# Side-chain changes in a minibinder against a uracil-DNA glycosylase-like protein

The target is a protein from the leotiomyceta fungi that contains a uracil-DNA glycosylase-like domain. The binding site spans an acidic helix, the end of a second helix and a neighbouring stretch rich in proline and leucine. The binder is an arginine-rich chain of 74 residues, with a long helix 1 joined by a loop to a shorter helix 2.

Target sequence: MASPQEEKDDDVSRVDSEPRQDQPGSSSQPATFKGRLQLSNFMFKSEATPSSSTPTRKSARLNLTSSSATSNKRSKDDDSNGNGDSKTKKKRARTASGYAPPSTYAHLPLLPDAITQNLLVLFIGLNPGIQTARTGHAYAHPSNLFWKLLSSSGVTPRLCSATEDRQMPELYSLGLTNIVARPSRNGSELSKQEMDEGVEILEEKARKWRPESICVVGKSIWESVWRVRHGRPVGKAFKYGWQDDTENMGVIDGEWEGARVFVASSTSGLAATLSPAEKERIWGELGAWVKMRRAEREVEDERSAAGS

Starting binder sequence: MASRRRRRRRRSSSSRRARARRRRRYRANRRALLIRWIARIQAYMRAAEAAGHRGSPRLLDLLRLAQRILRRLR

In silico complex, binder last:
């Protein structure tokens, strides 16, 4: 029985995978200057942002990819074109095969985990997006709603910046990791198999760090966990929110009942099936629990300190 | 606080049996999943080297973690 003293951990990063298609309900982009939070991406220039004094001019080419290039892929199973013998396949085929092999982004660094003991929530993202990989901070893309949803739901008492990701365990007892470590532009660039392969690593992290709960950030991650556990798709049994205790993660027979599991919406702006109000409701349910647990921990700590 | 329902109580043994069955099936697959995960990470490292980039130190750490877990699972 290996003793866990060597842990080290780290490793699976958390994600800011691009716009996971949860539909952009971004209705609340009063991005006014909250968007200025992007200044806190200050850090992303870690090296690359010489502040605009950027010598970019080479030729406009650089942006040709400006935008679109997105393999928007839309969703995955869309051969919307019906059966595709028509010509449409060409375009559709590219999008449908959005997978990017490992070499595509192998030059980007991996994002560190932010995990300690005593966490209230360990968040499981899909994988780092490109912006996150370049800046080194979780959920760094300006369009990602993670930090905003943590604030509006009450999981954090204020809007935090992505540059604070590694302080979340100490500040708020919140941890961050991802089911897939390699970065990509979006989730369609990952294979289903590689997501399924990450499930055991997540279970081991849960056993090692024993968070009170685990929040799975997005349905596709939960689909992988379910498929690995049950041997079949989750199907109509899927629901957002707290899962039954039979789905706790990290269970150690006779020793620990495991972390409770909460399935939240993805934080990408493309959540086609969820309105902003529905995202707020789902995340608000987690926030209510977090606030209650913080209050309970405070009372427990006072009792321990007083000896009563 | 009336939320505490008895049904929960009454189902706890059934719930424990369901968890136990699922965990047994999952344990039987854990080793295979880790072996495939390790192979995927090694393929990623080879792709990075072929593209002229050094492997990430964190990727090596992940590999070592997975190998340690694999040794414990037998």
């Amino acid at each position: 029985m290996a003793s866990p003293q060597e842990e080290k951990d780290d490793d699976v990063s958390r994600v800011d995978s691009e716009p996971r298609q949860d539909q952009p309900g971004s209705s609340s982009q009063p991005a006014t200057f909250k968007g200025r939070l992007q200044l806190s991406n200050f850090m992303f220039k870690s090296e690359a942002t010489p502040s605009s004094s950027t010598p970019t001019r080479k030729s406009a080419r650089l942006n040709l990819t400006s935008s679109s290039a997105t393999s928007n892929k839309r969703s995955k199973d869309d051969d919307s074109n019906g059966n595709g013998d028509s010509k449409t396949k060409k375009k559709r085929a590219r999008t449908a095969s959005g997978y990017a092999p490992p070499s595509t982004y192998a030059h980007l660094p991996l994002l560190p985990d932010a995990i300690t003991q005593n966490l209230l929530v360990l968040f499981i993202g899909l994988n780092p997006g490109i912006q996150t990989a370049r800046t080194g901070h979780a959920y760094a893309h300006p369009s990602n709603l993670f930090w905003k949803l943590l604030s509006s739901s009450g999981v954090t008492p204020r809007l935090c910046s992505a540059t604070e990701d590694r302080q979340m365990p100490e500040l708020y007892s919140l941890g961050l990791t991802n089911i897939v470590a390699r970065p990509s532009r979006n989730g369609s660039e990952l294979s289903k198999q590689e997501m399924d392969e990450g499930v055991e690593i997540l279970e081991e992290k849960a056993r090692k760090w024993r968070p009170e709960s685990i929040c799975v950030v997005g349905k596709s991650i939960w689909e992988s966990v379910w498929r690995v556990r049950h041997g079949r798709p989750v199907g109509k049994a899927f629901k957002y929110g707290w899962q039954d205790d039979t789905e706790n993660m990290g269970v150690i027979d006779g020793e620990w009942e495991g972390a409770r599991v909460f399935v939240a919406s993805s934080t990408s702006g493309l959540a086609a099936t969820l309105s902003p109000a529905e995202k707020e409701r789902i995340w608000g349910e987690l926030g209510a629990w977090v606030k209650m647990r913080r209050a309970e921990r405070e009372v427990e700590d006072e009792r321990s300190a007083a000896g009563s | 606080m009336a939320s505490r329902r008895r049904r929960r109580r009454r189902r706890s043994s059934s719930s424990r049996r369901a968890r136990a069955r699922r965990r047994r099936r999952y344990r039987a697959n854990r080793r295979a999943l880790l072996i495939r995960w390790i192979a995927r990470i090694q393929a990623y490292m080879r792709a990075a080297e072929a593209a002229g980039h050094r492997g990430s130190p964190r990727l090596l750490d992940l590999l070592r973690l997975a190998q340690r877990i694999l040794r414990r699972l037998r």

All structures and changes in binding described here come from computational prediction, and none is measured. Each design is made from, and compared with, the template, meaning the best design up to that point. Mutations are always in the binder, and residues numbered above 74 always belong to the target.

## The central face of helix 1

The first design changes Ser3 to Ala and Trp37 to Tyr, and predicted binding is greatly improved. Position 3 makes no stable contact before or after. Trp37 lies against Glu197 and Ile201 on the target's acidic helix, and Tyr37 keeps these contacts and adds Gly198 as the binder shifts. The smaller ring may sit closer to the surface that glycine leaves open, although neither mutation is tested alone. Both enter the template.

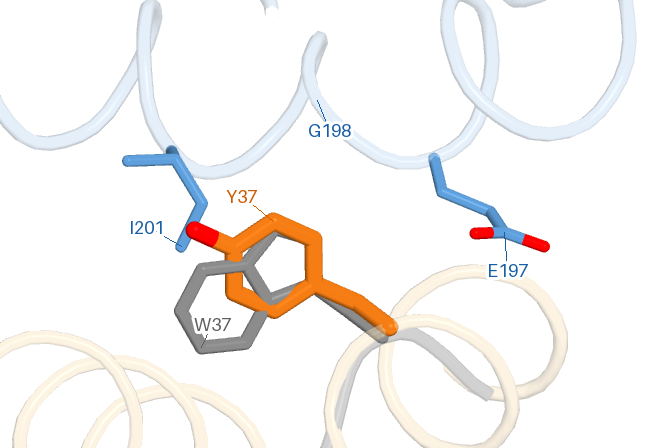
Trp37 to Tyr beside target Glu197, Gly198 and Ile201, with the old side chain in gray, the new one in orange and target residues in blue. Each close-up shows one of several predicted models, with close polar atoms joined by dashes; the description keeps to bonds found in a majority of the models.

Changing Leu33 to Ile, Tyr44 to Ile and Ala48 to Gly reduces predicted binding. Leu33 touches target Asp196, Glu197 and Val228, whereas Ile33 meets Glu197 and Glu200. Tyr44 spans Pro102, Ala106, Leu110 and Arg182, but the shorter isoleucine no longer reaches Ala106 or Leu110. Position 48 grazes Ala106 in both forms. Lost packing is a plausible cause, as is the weaker helix preference of the new residues, glycine especially. The template is retained.

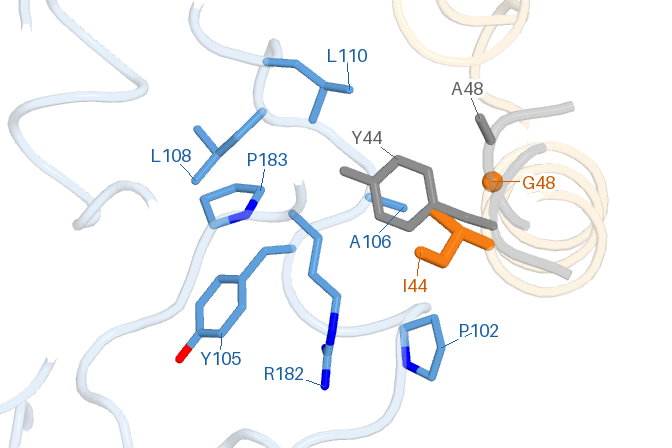
Tyr44 to Ile and Ala48 to Gly, with target residues including Pro102, Ala106, Leu110 and Arg182.

## The connecting loop and the start of helix 2

With Gly55 to Asn alone, predicted binding is essentially unchanged. Neither residue makes a stable contact from this loop position. The binder moves so that Ser56 meets target Leu110, while Arg23 loses its salt bridge to Asp253 and Tyr26 leaves Glu203. These changes may offset one another, and the mutation is not adopted here.

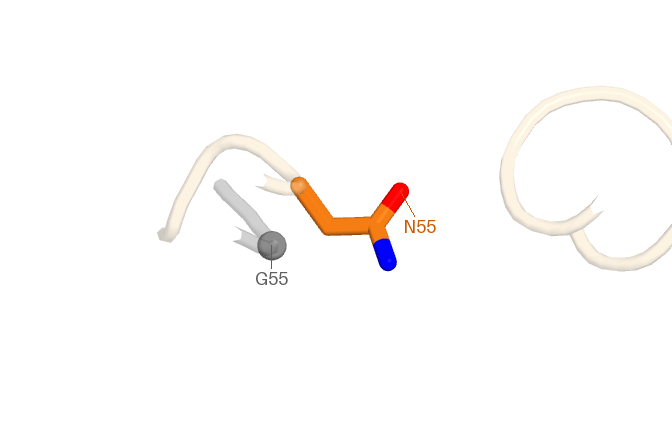
Gly55 to Asn, with no target residue close enough to be drawn.

The next design combines Ala2 to Thr, His53 to Ser and Gly55 to Asn, and its predicted binding is improved. Position 2 stays clear of the target, and Ser53 touches His107 as the histidine did. Asn55 now hydrogen-bonds to the backbone of target Leu108 and Leu110 and rests against Pro109 and Leu110. An amide suits exposed backbone because it can both donate and accept hydrogen bonds. Since Asn55 alone brings no gain, the smaller Ser53 may help the loop settle into place, though a role for Thr2 is not excluded. All three mutations are carried forward.

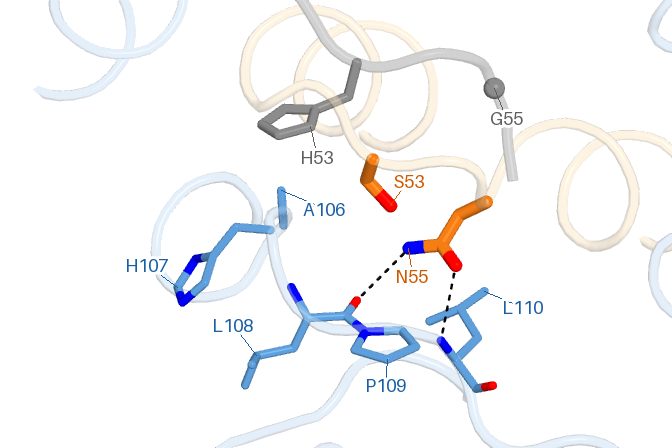
His53 to Ser and Gly55 to Asn beside target residues Ala106 to Leu110, with the old binder laid onto the new pose.

Arg9 to Met together with Pro57 to Ala leaves predicted binding about the same. Neither position engages the target in either form, and helix 2 appears not to need proline near its start. The template stays as it is.

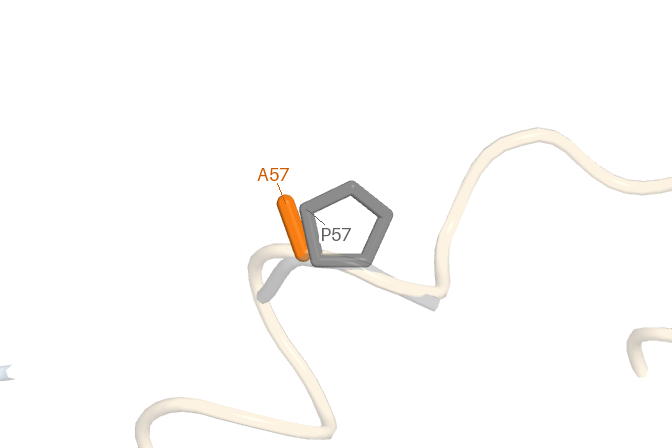
Pro57 to Ala, with the old binder laid onto the new pose and no target residue near enough to show.

Predicted binding is also unchanged by Arg25 to Ala with Arg58 to Gln, which are not kept. Ala25 cannot make the arginine's hydrogen bond to the backbone of target His230. Gln58 still touches Pro112 but gives up Leu110 and a salt bridge to Asp113. Elsewhere, Arg22 leaves Arg229 and Asn55 loses its bond to Leu108. The losses may be balanced by relief of repulsion, since Arg58 sits near target Lys205 and Arg22 near Arg229 in the template.

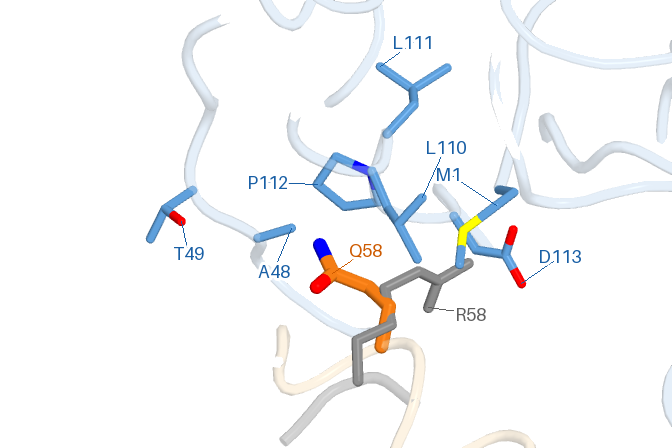
Arg58 to Gln, with target residues including Leu110, Leu111, Pro112 and Asp113.

## The flanks of the interface

A design carrying Arg25 to Met, Asn29 to Ser and Glu49 to Ala shows no clear change in predicted binding. The bond from position 25 to target His230 again disappears, which supports the view that it is dispensable. Ser29, like the asparagine, only brushes Val228, and position 49 makes no stable contact. Arg36 picks up Gln193 while Arg22 parts from Arg229. None of the mutations is retained.

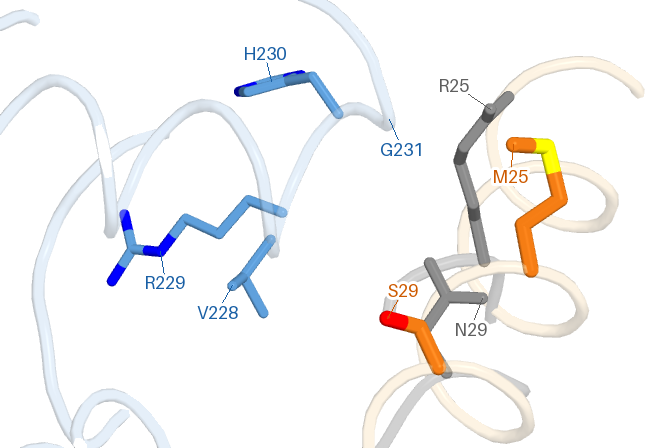
Arg25 to Met and Asn29 to Ser beside target Val228, Arg229, His230 and Gly231.

When Ser15 to Asp is paired with Arg64 to Pro, predicted binding is reduced, and the template stands. Ser15 lightly touches target Asp245 and Thr246, whereas Asp15 has no stable contact, and Arg22 loses Arg229 and Thr246. Position 64 has no steady partner in either form, so the contacts explain little. Proline lacks the backbone NH that a helix needs and may distort helix 2, while Asp15 could be repelled by Asp245.

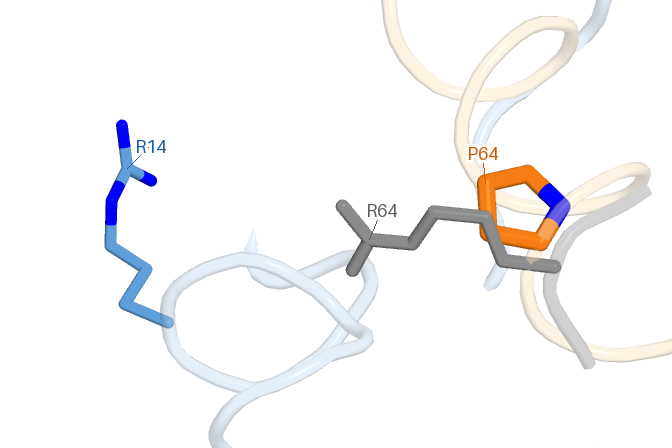
Arg64 to Pro, with target Arg14 drawn nearby.

Arg22 to Lys, Ala47 to Asn and Ala51 to Glu together reduce predicted binding sharply. Lys22 loses the arginine's contacts with target Arg229 and His230 and its hydrogen bond to the Thr246 backbone. Asn47 still meets Ser103, but Glu51 keeps only His107 and leaves Ala106. The salt bridge from Arg23 to Asp253 and the hydrogen bond from Tyr26 to Glu200 also break. Larger polar side chains may fit poorly where the alanines let helix 1 approach closely, but the three effects cannot be separated. The design is set aside.

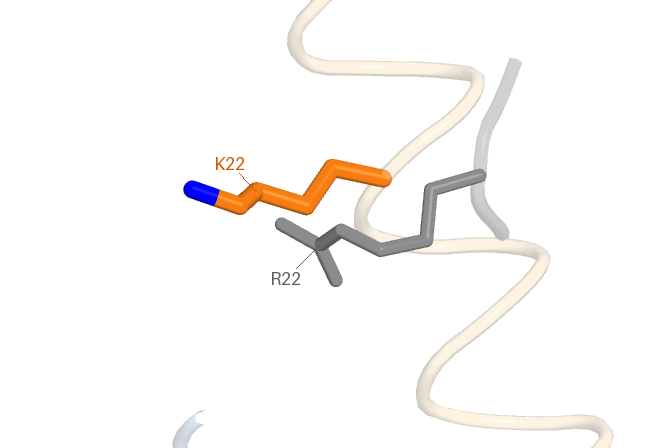
Arg22 to Lys, with the old binder laid onto the new pose and no target residue within drawing range.

## Opposite the acidic helix

Predicted binding is greatly reduced by Arg36 to Ile with Leu62 to Arg, and neither is kept. In the template, Arg36 forms a salt bridge with target Glu197, and Leu62 just reaches Ala181. The variant cannot be placed reliably on the target, so its contacts are unknown. Isoleucine removes a complementary charge, and arginine at 62 may disturb packing between the binder's helices. Either could be responsible.

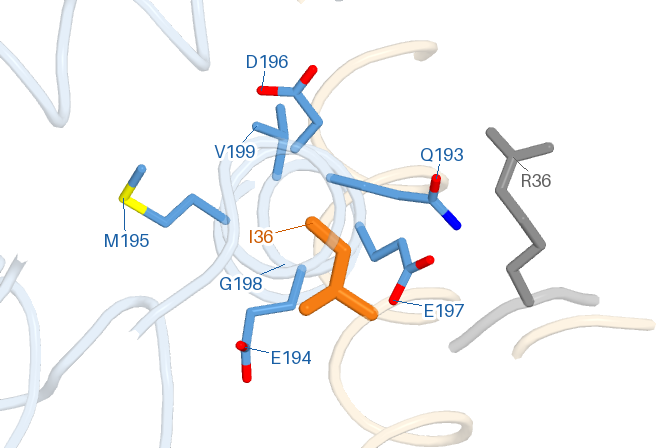
Arg36 to Ile near target Gln193, Glu194 and Glu197, with the variant laid onto the template's pose.

The combination of Tyr26 to Phe, Arg30 to Glu and Arg40 to His also gives strongly reduced predicted binding, with no dependable pose. In the template, Tyr26 hydrogen-bonds to target Glu200, Arg30 pairs with the same glutamate, and Arg40 pairs with Glu197 while lying against Glu194. Phenylalanine lacks the hydroxyl, glutamate reverses the charge, and histidine is shorter and mostly neutral. Poorer charge matching with the acidic helix is a likely explanation. The template is retained.

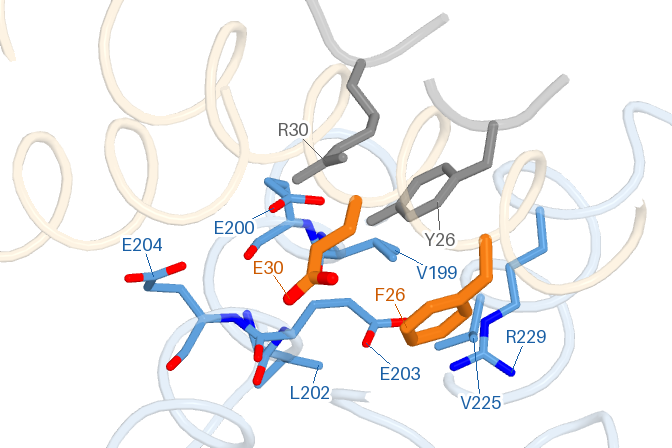
Tyr26 to Phe and Arg30 to Glu near target Glu200, Glu203 and Arg229, with the variant laid onto the template's pose.

For Arg23 to Tyr with Arg30 to Tyr, predicted binding is much reduced and the mutations are discarded. The arginines form salt bridges with target Asp253 and Glu200, respectively, which neutral tyrosines cannot replace, and the variant's placement is uncertain. Both designs that remove Arg30 fare badly, suggesting that its charge matters despite the nearby target Arg207, although each carries other mutations.

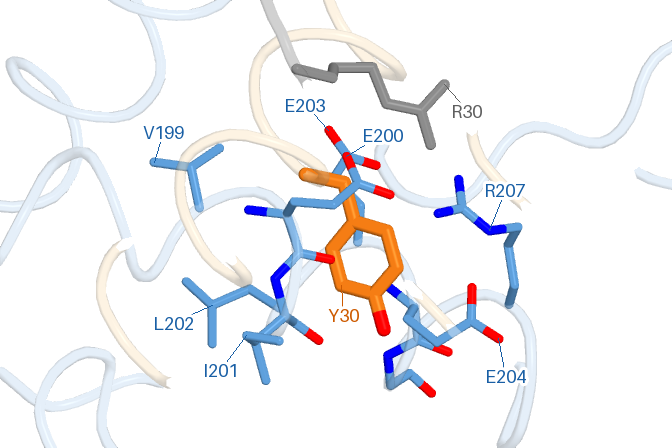
Arg30 to Tyr near target Glu200, Glu204 and Arg207, with the variant laid onto the template's pose.

## Along the length of helix 1

The single mutation Asn29 to Arg improves predicted binding. Asparagine only skims target Val228, whereas arginine reaches far enough to hydrogen-bond to the backbone of Val228 and Arg229 and to lie against Gly231. These residues close a target helix, where free carbonyl groups typically welcome a positively charged donor. Arg22 loses Arg229 and Thr246 as the binder shifts, so those contacts are unlikely to explain the earlier reductions by themselves. Arg29 joins the template.

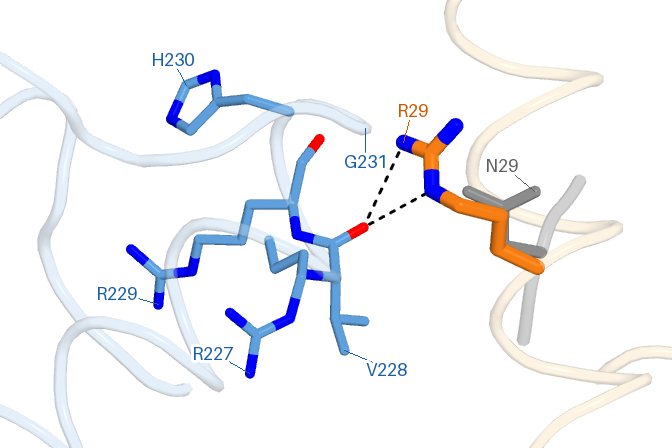
Asn29 to Arg beside target Val228, Arg229, His230 and Gly231.

Arg7 to Lys and Arg36 to Lys leave predicted binding effectively unchanged and are not adopted. Position 7 has no stable contact. In this template Arg36 rests on target Glu197 without a salt bridge, and lysine does the same, suggesting that either long, basic side chain serves.

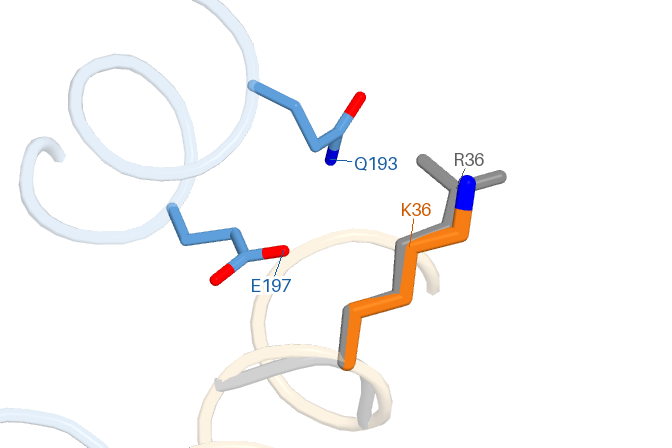
Arg36 to Lys beside target Gln193 and Glu197.

With Arg5 to Gln, Arg19 to Leu and Ala51 to Ile, predicted binding is heavily reduced, and no trustworthy pose emerges. Neither arginine holds a stable contact in the template, but Ala51 fits against target Ala106 and His107. A branched isoleucine may crowd this spot, in line with the design containing Glu51, though the loss of positive charge could also contribute. The mutations are not kept.

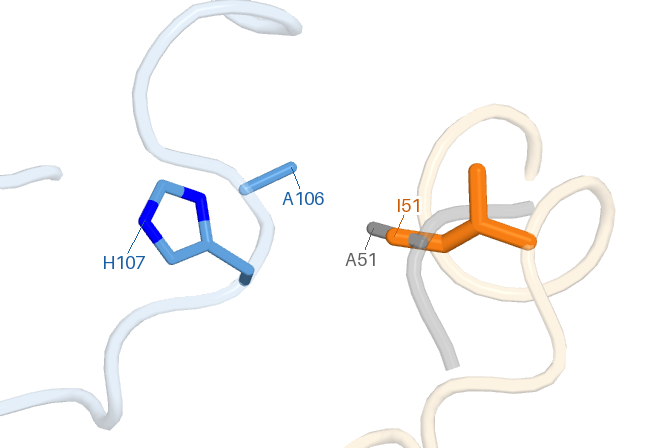
Ala51 to Ile beside target Ala106 and His107, with the variant laid onto the template's pose.

## The interface as a whole

The best design is the template that gains Arg29. It carries Ala2 to Thr, Ser3 to Ala, Asn29 to Arg, Trp37 to Tyr, His53 to Ser and Gly55 to Asn. Its predicted binding is greatly improved over the start, and its interface is modelled with confidence.

Final binder sequence: MTARRRRRRRRSSSSRRARARRRRRYRARRRALLIRYIARIQAYMRAAEAAGSRNSPRLLDLLRLAQRILRRLR

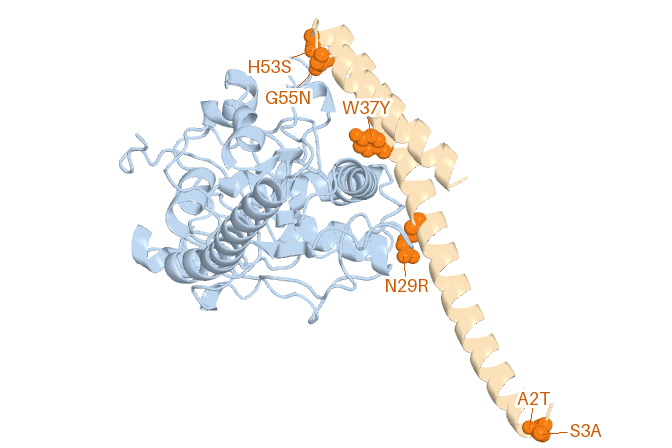
The final complex, with the target in pale blue, the binder in pale orange and side chains that differ from the start as orange spheres.

Against the target's acidic helix, the predictions favor long, basic binder side chains: Arg30 for Glu200, Arg40 for Glu197, and arginine or lysine at 36. Arg72, never varied, pairs with Glu204. Arginine at 29, which binds the backbone of Val228 and Arg229, is the one gain traced to a single mutation.

The favored packing comes from Tyr26 and Leu33 against target Val228, Tyr37 against Glu197 and Ile201, and a broad Tyr44 across Pro102, Ala106, Leu110 and Arg182. The untested Leu34, Leu59, Leu65 and Ile69 add nonpolar contact. In the loop, Ser53 with Asn55 is favored as a combination, although in the final model it is Arg58 that bonds to the backbone around Leu110, and glutamine is tolerated there.

The predictions favor keeping alanine at 47 and 51 and leucine at 62. They argue against proline or glycine within the helices, a smaller side chain at 44, and neutral or acidic replacements for the arginines facing Glu197 and Glu200. These cautions rest on designs with several mutations, so they are less certain for any one position.